The target is a DUF6527 family protein from Pseudomonadota.

Target sequence: MGGFTRISSILEKSGGMIFFECPGCSMLHGVNVEAEGRPRWGWNGSVDKPTFTPSIMVQFEQGEPPCTDLEMAEKIHRGEVVQTRVAKVCHSFVTDGRIQFLNDCTHHLAGQTVVIPPLEDDA

Starting nanobody, numbered sequentially like the target: QVQLVESGGGLVQAGGSLRLSCAASESIFSRYNLGWFRQAPGPEREFVATISKDGIVDYYRNSVKGRFTISRDNAKNTVYLQMNNMKPEDTAVYYCAATRVPLSDNEEFYEYWGQGTQVTVSS

Co-folded model of the target and the binder:
């Protein structure tokens, strides 16, 4: 069972990873702070005002148009809609509980610094 | 209590298509990212595809990219895996799974799992 442990209002921990909500991507981002054999970030140990080093780069693809229902999925399957795969980048520094987004981010907070938002409560 | 139920598995000829469904409880569907894993005869379960809880982003194992499409139907709390141009190597038990971590191919982060549905591709 892959469990998550809430360690503050803004951080969760699982499997040697620390997770926080990215308001630019509207997704959790995670950094490995413990596991050997893969890239590992430094953590200042603060659960309320974390600093992670070095920068965090998250890269993924987004389908355009997005496939959010069965009708769209069927249109894409039949070739009636051609989905383009668009590269997305979120590149940031996390310092003292703040996220500084670099200008190469593909989302609306590029170049801005924000406070890490509170995590949603579990069900 | 059962929170994820797969259906739609079966026997299909190579080059054919099959659609899997994963019915999720409302609490899982609304708060979790959903994905598919598969296990062929042998020890390792492998990642297939995942879709974020808002349905906007998805991620695929390279060997299925362009052939498989993951989608979600929010009205029915259901995620689909449309599998096209199927090959004998797609033969496996397919599992639906749920995680708090978006775009993850790491099964360790998946907290809930269905019972699996068998897919067999004949040559």
């Amino acid at each position: 069972m892959g469990g998550f442990t809430r360690i503050s209002s803004i951080l969760e921990k699982s499997g040697g990873m620390i997770f926080f909500e990215c308001p630019g991507c509207s997704m959790l981002h995670g950094v490995n702070v413990e596991a050997e054999g893969r890239p590992r970030w430094g953590w200042n140990g603060s659960v309320d005002k974390p600093t992670f080093t070095p920068s965090i780069m998250v890269q993924f693809e987004q389908g355009e148009p997005p496939c959010t229902d069965l009708e769209m999925a069927e249109k894409i399957h039949r070739g009636e809609v051609v989905q383009t795969r668009v590269a997305k980048v979120c590149h940031s520094f996390v310092t003292d509980g703040r996220i500084q987004f670099l200008n190469d981010c593909t989302h609306h907070l590029a170049g801005q610094t924000v406070v890490i938002p509170p995590l949603e409560d579990d069900a | 209590q059962v929170q994820l139920v797969e259906s739609g598995g079966g026997l299909v000829q190579a080059g054919g298509s099959l659609r899997l469904s994963c019915a999720a409880s409302e609490s899982i569907f609304s708060r979790y990212n959903l994905g598919w894993f598969r296990q062929a005869p042998g020890p390792e379960r492998e990642f297939v595809a995942t879709i974020s809880k808002d349905g906007i982003v998805d991620y695929y194992r390279n060997s299925v990219k362009g052939r498989f499409t993951i989608s979600r139907d929010n009205a029915k709390n259901t995620v689909y895996l449309q599998m096209n141009n199927m090959k004998p190597e797609d033969t496996a038990v397919y599992y639906c799974a749920a995680t708090r971590v978006p775009l993850s191919d790491n099964e360790e982060f998946y907290e809930y799992w269905g019972q699996g549905t068998q897919v067999t591709v004949s040559s």

All structures and binding outcomes here are computational predictions, and none has been measured.

How is R31N+I51R predicted to fare against the parent, the best design so far? It fares worse. The parent's Arg31, in CDR1, hydrogen-bonds to the backbone of target Asp121 and rests on target Ala123, while Ile51, in CDR2, grazes target Cys67. The mutant has no reliable pose, so either edit could be responsible.

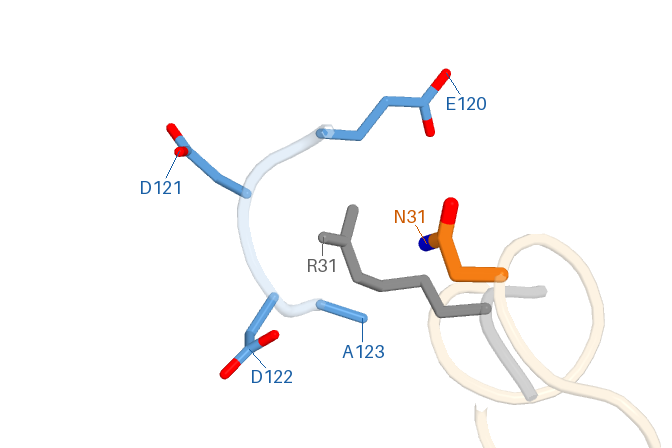
R31N near target Glu120 to Ala123, with the old side chain gray, the new one orange and target residues blue. Dashes in these pictures mark polar contacts in a single prediction; the text goes by what most predictions agree on, which may be fewer bonds.

True or false: V101L+Y110L strengthens predicted binding. False; it gets far weaker. In CDR3, Val101 sits against target Phe4 and Phe19, and Tyr110 brushes target Gly2. Leucine may be too long for that aromatic patch, but the edits are not separated and the mutant's placement is uncertain.

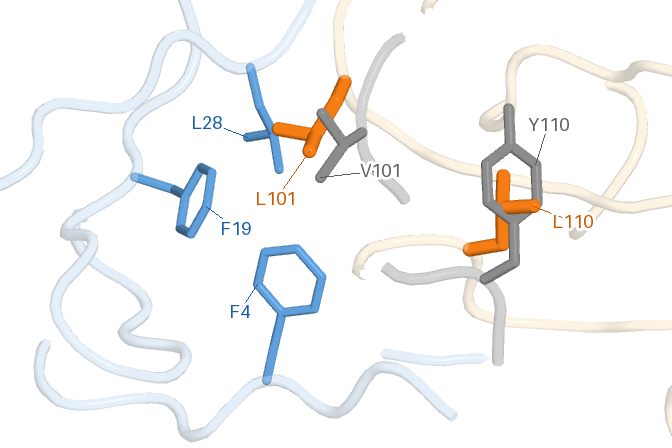
V101L+Y110L with target Phe4, Phe19 and Leu28.

If I order L103F+N106A, should I expect better or worse binding? Neither, it's about the same, and the parent stays. Phe103 covers target Met27 and Phe60 just as leucine does, suggesting that either hydrophobic side chain serves. Ala106 gives up only a faint contact with target Arg38.

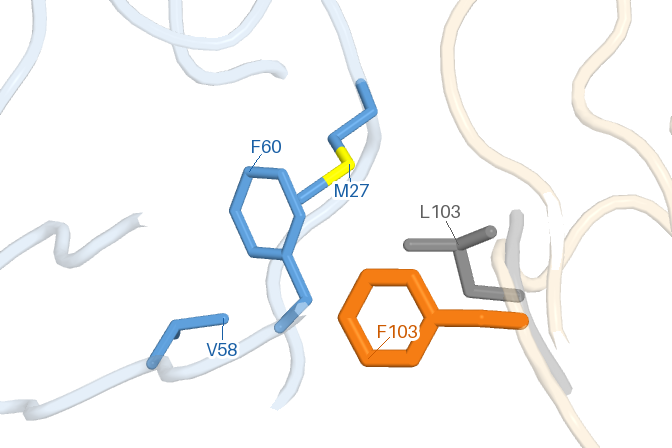
L103F with target Met27, Val58 and Phe60.

Is G55D+R100Y predicted to make the binder stickier? No, far less sticky. The parent's Arg100, in CDR3, forms salt bridges with target Glu12 and Asp122, which neutral tyrosine cannot do. Aspartate also adds bulk and charge where Gly55 skims target Pro66 to Thr68. Both costs are inferred, since no dependable pose emerges.

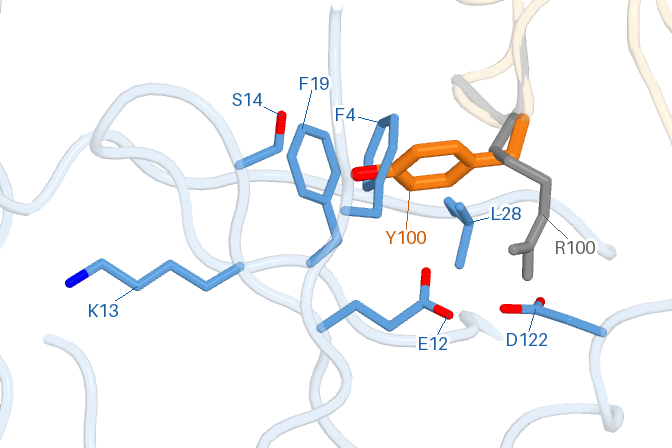
R100Y laid onto the parent's pose, with target residues including Phe4, Glu12 and Asp122.

How does G55S+R100Y+F109L compare in the model? Far worse, with no trustworthy pose. Position 55 takes a milder edit, but Arg100's charge is again removed. Leucine also replaces the Phe109 ring that lies across target Phe4, Ser14, Met17 and Phe19.

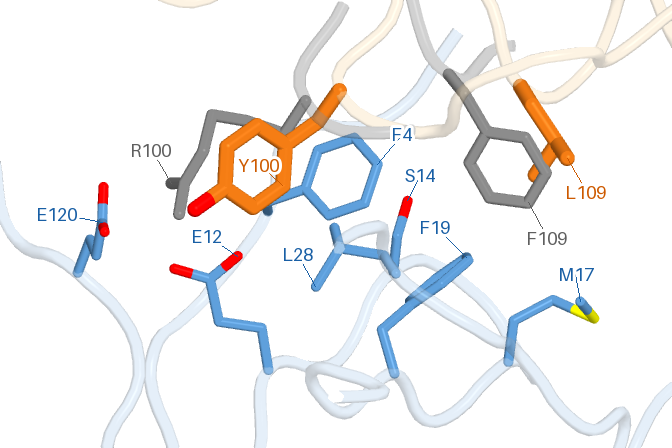
R100Y+F109L with target residues including Phe4, Glu12, Met17 and Phe19.

True or false: D58E+F109Y improves computed binding. False; it falls sharply, and the complex cannot be placed with confidence. Glutamate lengthens the CDR2 side chain that pairs with target Arg85, and tyrosine brings a hydroxyl to Phe109's largely nonpolar site. Either could upset a close fit.

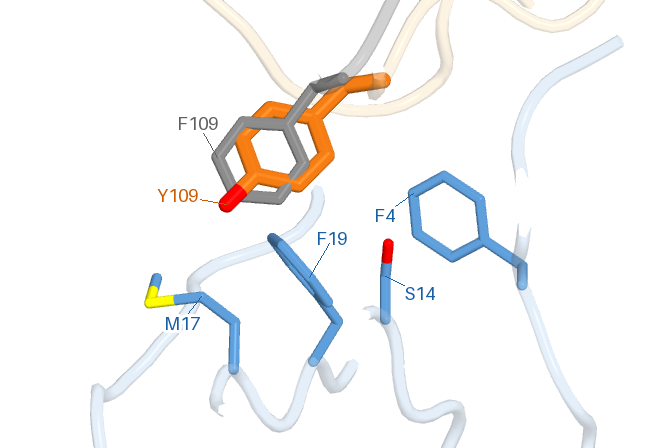
F109Y with target Phe4, Ser14, Met17 and Phe19.

Would V57L+R100G be expected to bind better or worse if I ordered it? Much worse. Glycine removes the side chain behind Arg100's salt bridges, while leucine enlarges CDR2's Val57, which lies against target Phe60 and Gln62. The pose is unresolved, though losing the arginine is a recurring suspect.

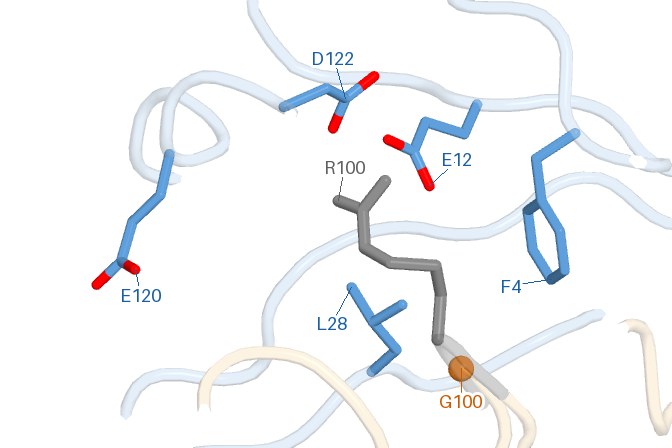
R100G with target Phe4, Glu12, Leu28, Glu120 and Asp122.

Does L34I+P102F make the modelled binder stickier? Yes, and this mutant becomes the parent. Pro102, in CDR3, touches target Met27 and Leu28. Phe102 keeps Met27, reaches target Val58 and Phe60, and forms a backbone hydrogen bond with Leu28, as binder Arg100 now does too. A larger ring and a backbone NH, which proline lacks, plausibly help. Position 34 has no steady target contact either way, though an indirect effect is possible.

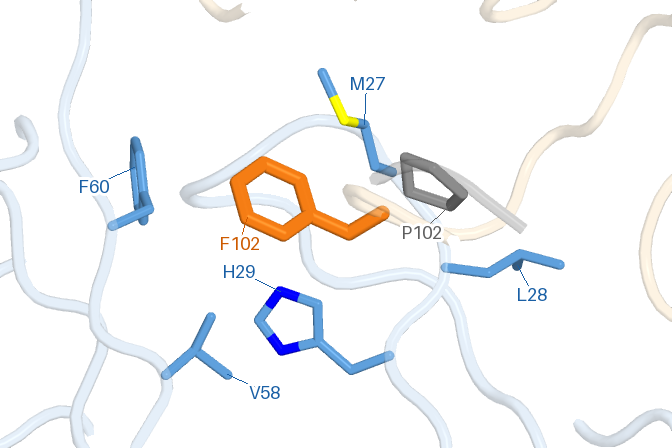
P102F with target Met27, Leu28, His29, Val58 and Phe60.

How does R100L fare in the prediction? Far worse, and here the edit stands alone. In this parent, Arg100 lies against target Leu28 and bonds to its backbone. Leucine could in principle do both, yet no convincing pose results. Arginine's reach and charge near acidic target residues probably matter.

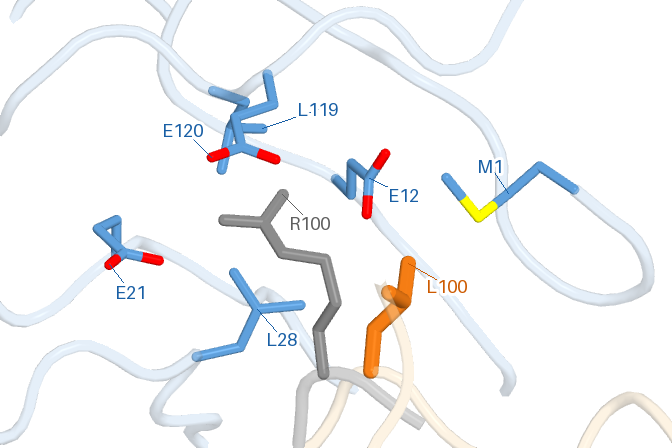
R100L with target residues including Glu12, Glu21, Leu28 and Glu120.

True or false: Y32N+E111Y tightens predicted binding. False; it weakens. In CDR3, Tyr111 removes a negative charge near target Asp122, bonds to the backbone of target Gly2 and touches Gly3, but loses Glu111's contact with target Phe4. In CDR1, Asn32 loses Tyr32's contact with target Ala123. The losses may outweigh the gains.

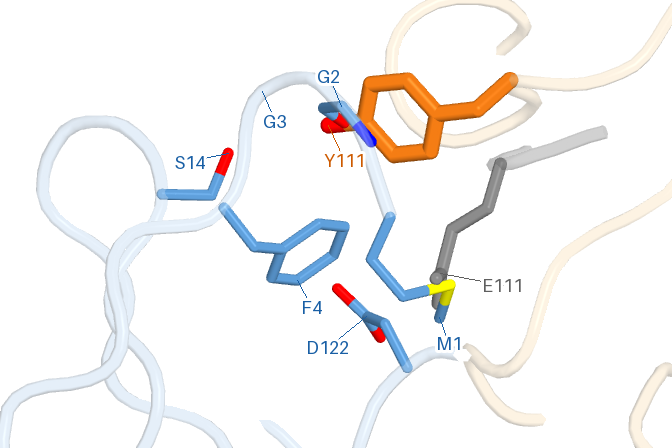
E111Y with target Met1 to Phe4, Ser14 and Asp122.

I'm considering V57A: is it expected to bind better or worse than the parent? Worse. Val57 leans on target Phe60, whereas alanine only grazes target Gln62. A lone methyl group seems to offer too little here.

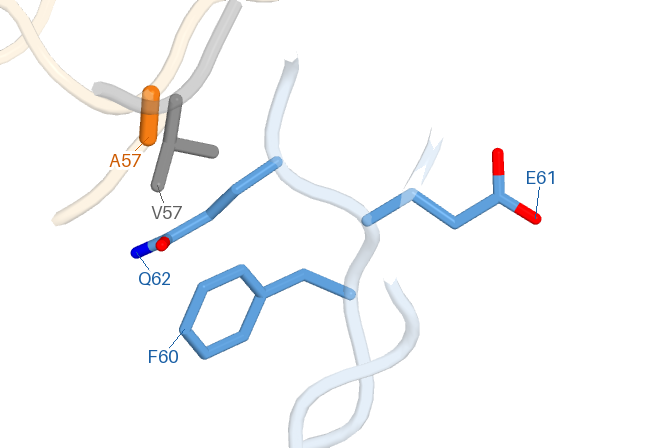
V57A with target Phe60, Glu61 and Gln62.

Is I56F stickier in the model? Yes, and it joins the parent. Ile56, in CDR2, contacts only target Gln62. Phe56 extends to target Glu64 and Pro66 as well, and gains a backbone hydrogen bond with target Gly63. The broad ring probably helps by covering more of this loop, since aromatics stack well on proline.

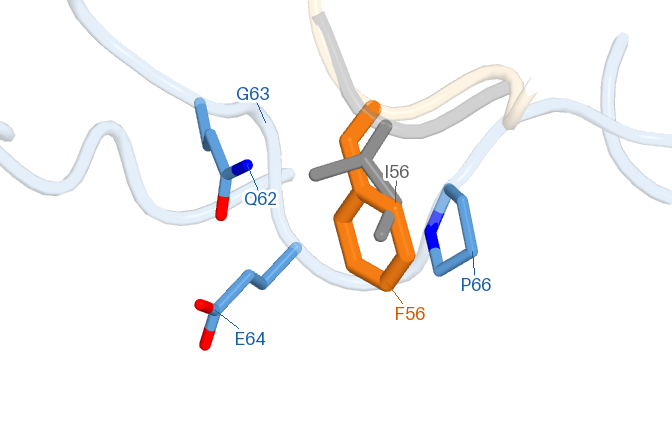
I56F with target Gln62, Gly63, Glu64 and Pro66.

Briefly, how is R100Y+E108Y predicted to fare? Far worse, without a credible pose. The parent's Arg100 pairs with target Glu12 and Asp122, while Glu108 only skirts target Gly2, Gly3 and Ser14. Given the result for R100L alone, losing arginine is the likelier cause.

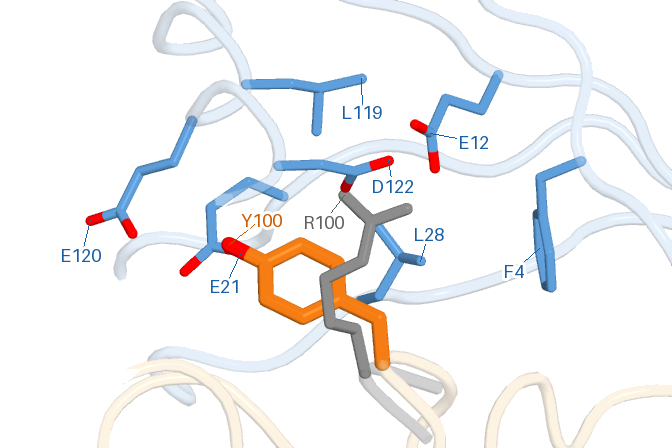
R100Y with target residues including Glu12, Leu28 and Asp122.

True or false: Y32W+D54S+F56M raises predicted affinity. False; it drops. Met56 keeps the contacts with target Gln62, Gly63 and Pro66 but misses Glu64. Trp32 hardly reaches target Ala123, and Ser54 retains only a light touch on target Thr68. Binder Arg72 also loses a backbone bond with target Cys67, so the cost may be shared.

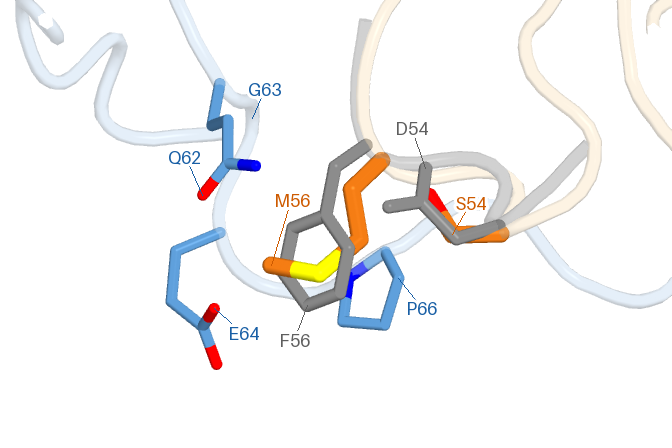
F56M+D54S with target Gln62, Gly63, Glu64 and Pro66.

Before I order N33S+S52T+V57S, is it expected to bind better or worse? Far better, and all three edits are carried forward. Ser33 in CDR1 and Thr52 in CDR2 settle against target Met27, which their predecessors only brush. Ser57, unlike alanine, stays on target Phe60 and hydrogen-bonds to target Gln62, suggesting that a hydroxyl suits this spot. The binder's framework gains hydrogen bonds to target Leu70 and His77, although binder Phe56 loses Gln62 and Gly63. No single edit can be credited.

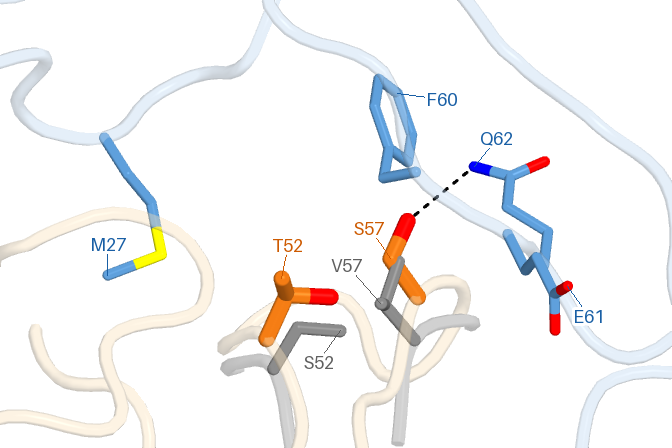
V57S+S52T with target Met27, Phe60, Glu61 and Gln62.

Does V101P+F109L increase predicted stickiness? No, it is less sticky. Pro101 stays with target Leu28 but lets go of target Phe4 and Phe19. Leu109 keeps Phe4 but loses target Ser14 and Phe19. Uncovering this aromatic patch probably costs more than new salt bridges elsewhere return.

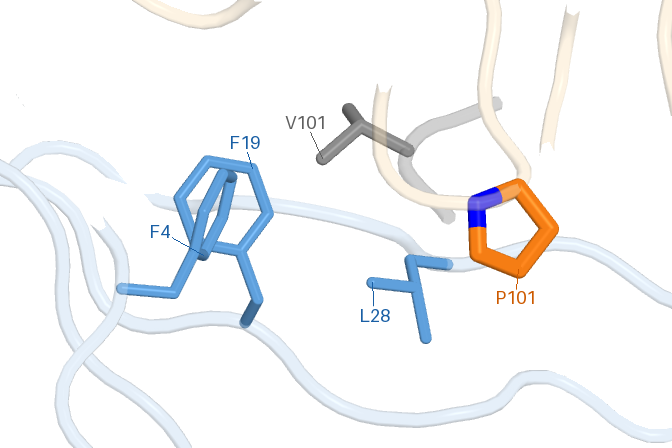
V101P with target Phe4, Phe19 and Leu28.

How does Y32G+F102W+E108M fare in the calculation? Far worse. Trp102 keeps most of phenylalanine's contacts but loses target Val58, Gly32 gives up target Ala123, and Met108 picks up target Gly15. Binder Arg31 loses its salt bridge with target Glu120, and two framework hydrogen bonds disappear. These scattered losses may add up, but they do not single out an edit.

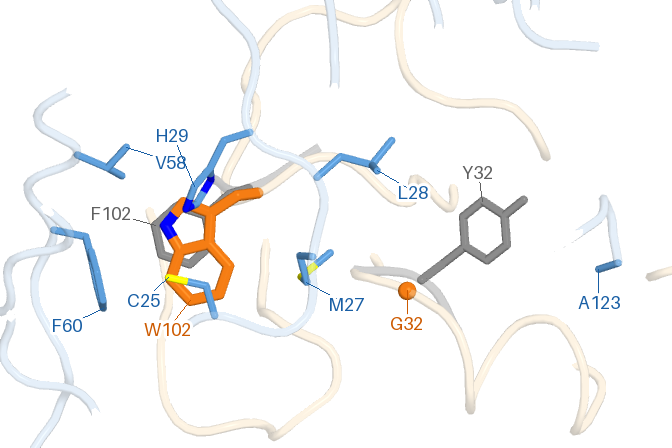
F102W+Y32G with target residues including Met27, Val58, Phe60 and Ala123.

The best design overall carries N33S+L34I+S52T+I56F+V57S+P102F. It has a confidently modelled interface and is predicted to bind far better than the starting nanobody.

Its sequence: QVQLVESGGGLVQAGGSLRLSCAASESIFSRYSIGWFRQAPGPEREFVATITKDGFSDYYRNSVKGRFTISRDNAKNTVYLQMNNMKPEDTAVYYCAATRVFLSDNEEFYEYWGQGTQVTVSS

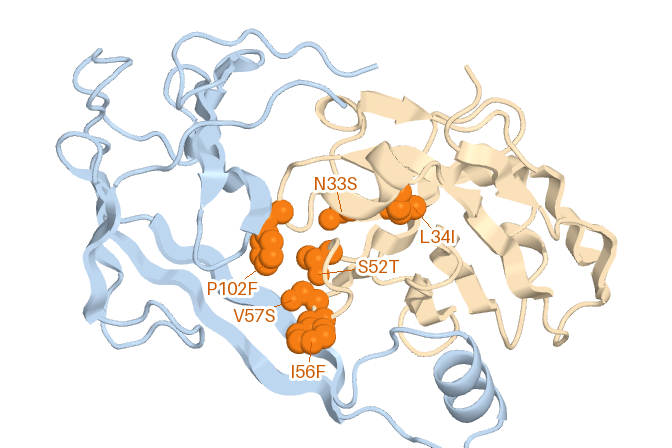
The final complex, with the target pale blue, the binder pale orange and side chains that differ from the start as orange spheres.

What does this target want from a binder? The predictions favor a CDR3 with arginine at 100, beside target Glu12 and Leu28, followed by hydrophobic residues. Val101 and Phe109 cover target Phe4 and Phe19, Phe102 spans target Met27, Val58 and Phe60 while bonding to Leu28's backbone, and position 103 appears to accept leucine or phenylalanine.

In CDR1 and CDR2, they favor small hydroxyl side chains at 33 and 52 against target Met27 and at 57 beside target Gln62, along with phenylalanine at 56 on target Pro66. The best design also keeps Arg31 and Tyr32 on the target's C-terminal tail, Asp58 paired with target Arg85, and framework contacts from target Cys67 to His77.

The predictions argue most clearly against replacing Arg100, and also against alanine at 57. Every mutant that alters binder Tyr32, Val101 or Phe109 fares worse too, although those edits always come with others.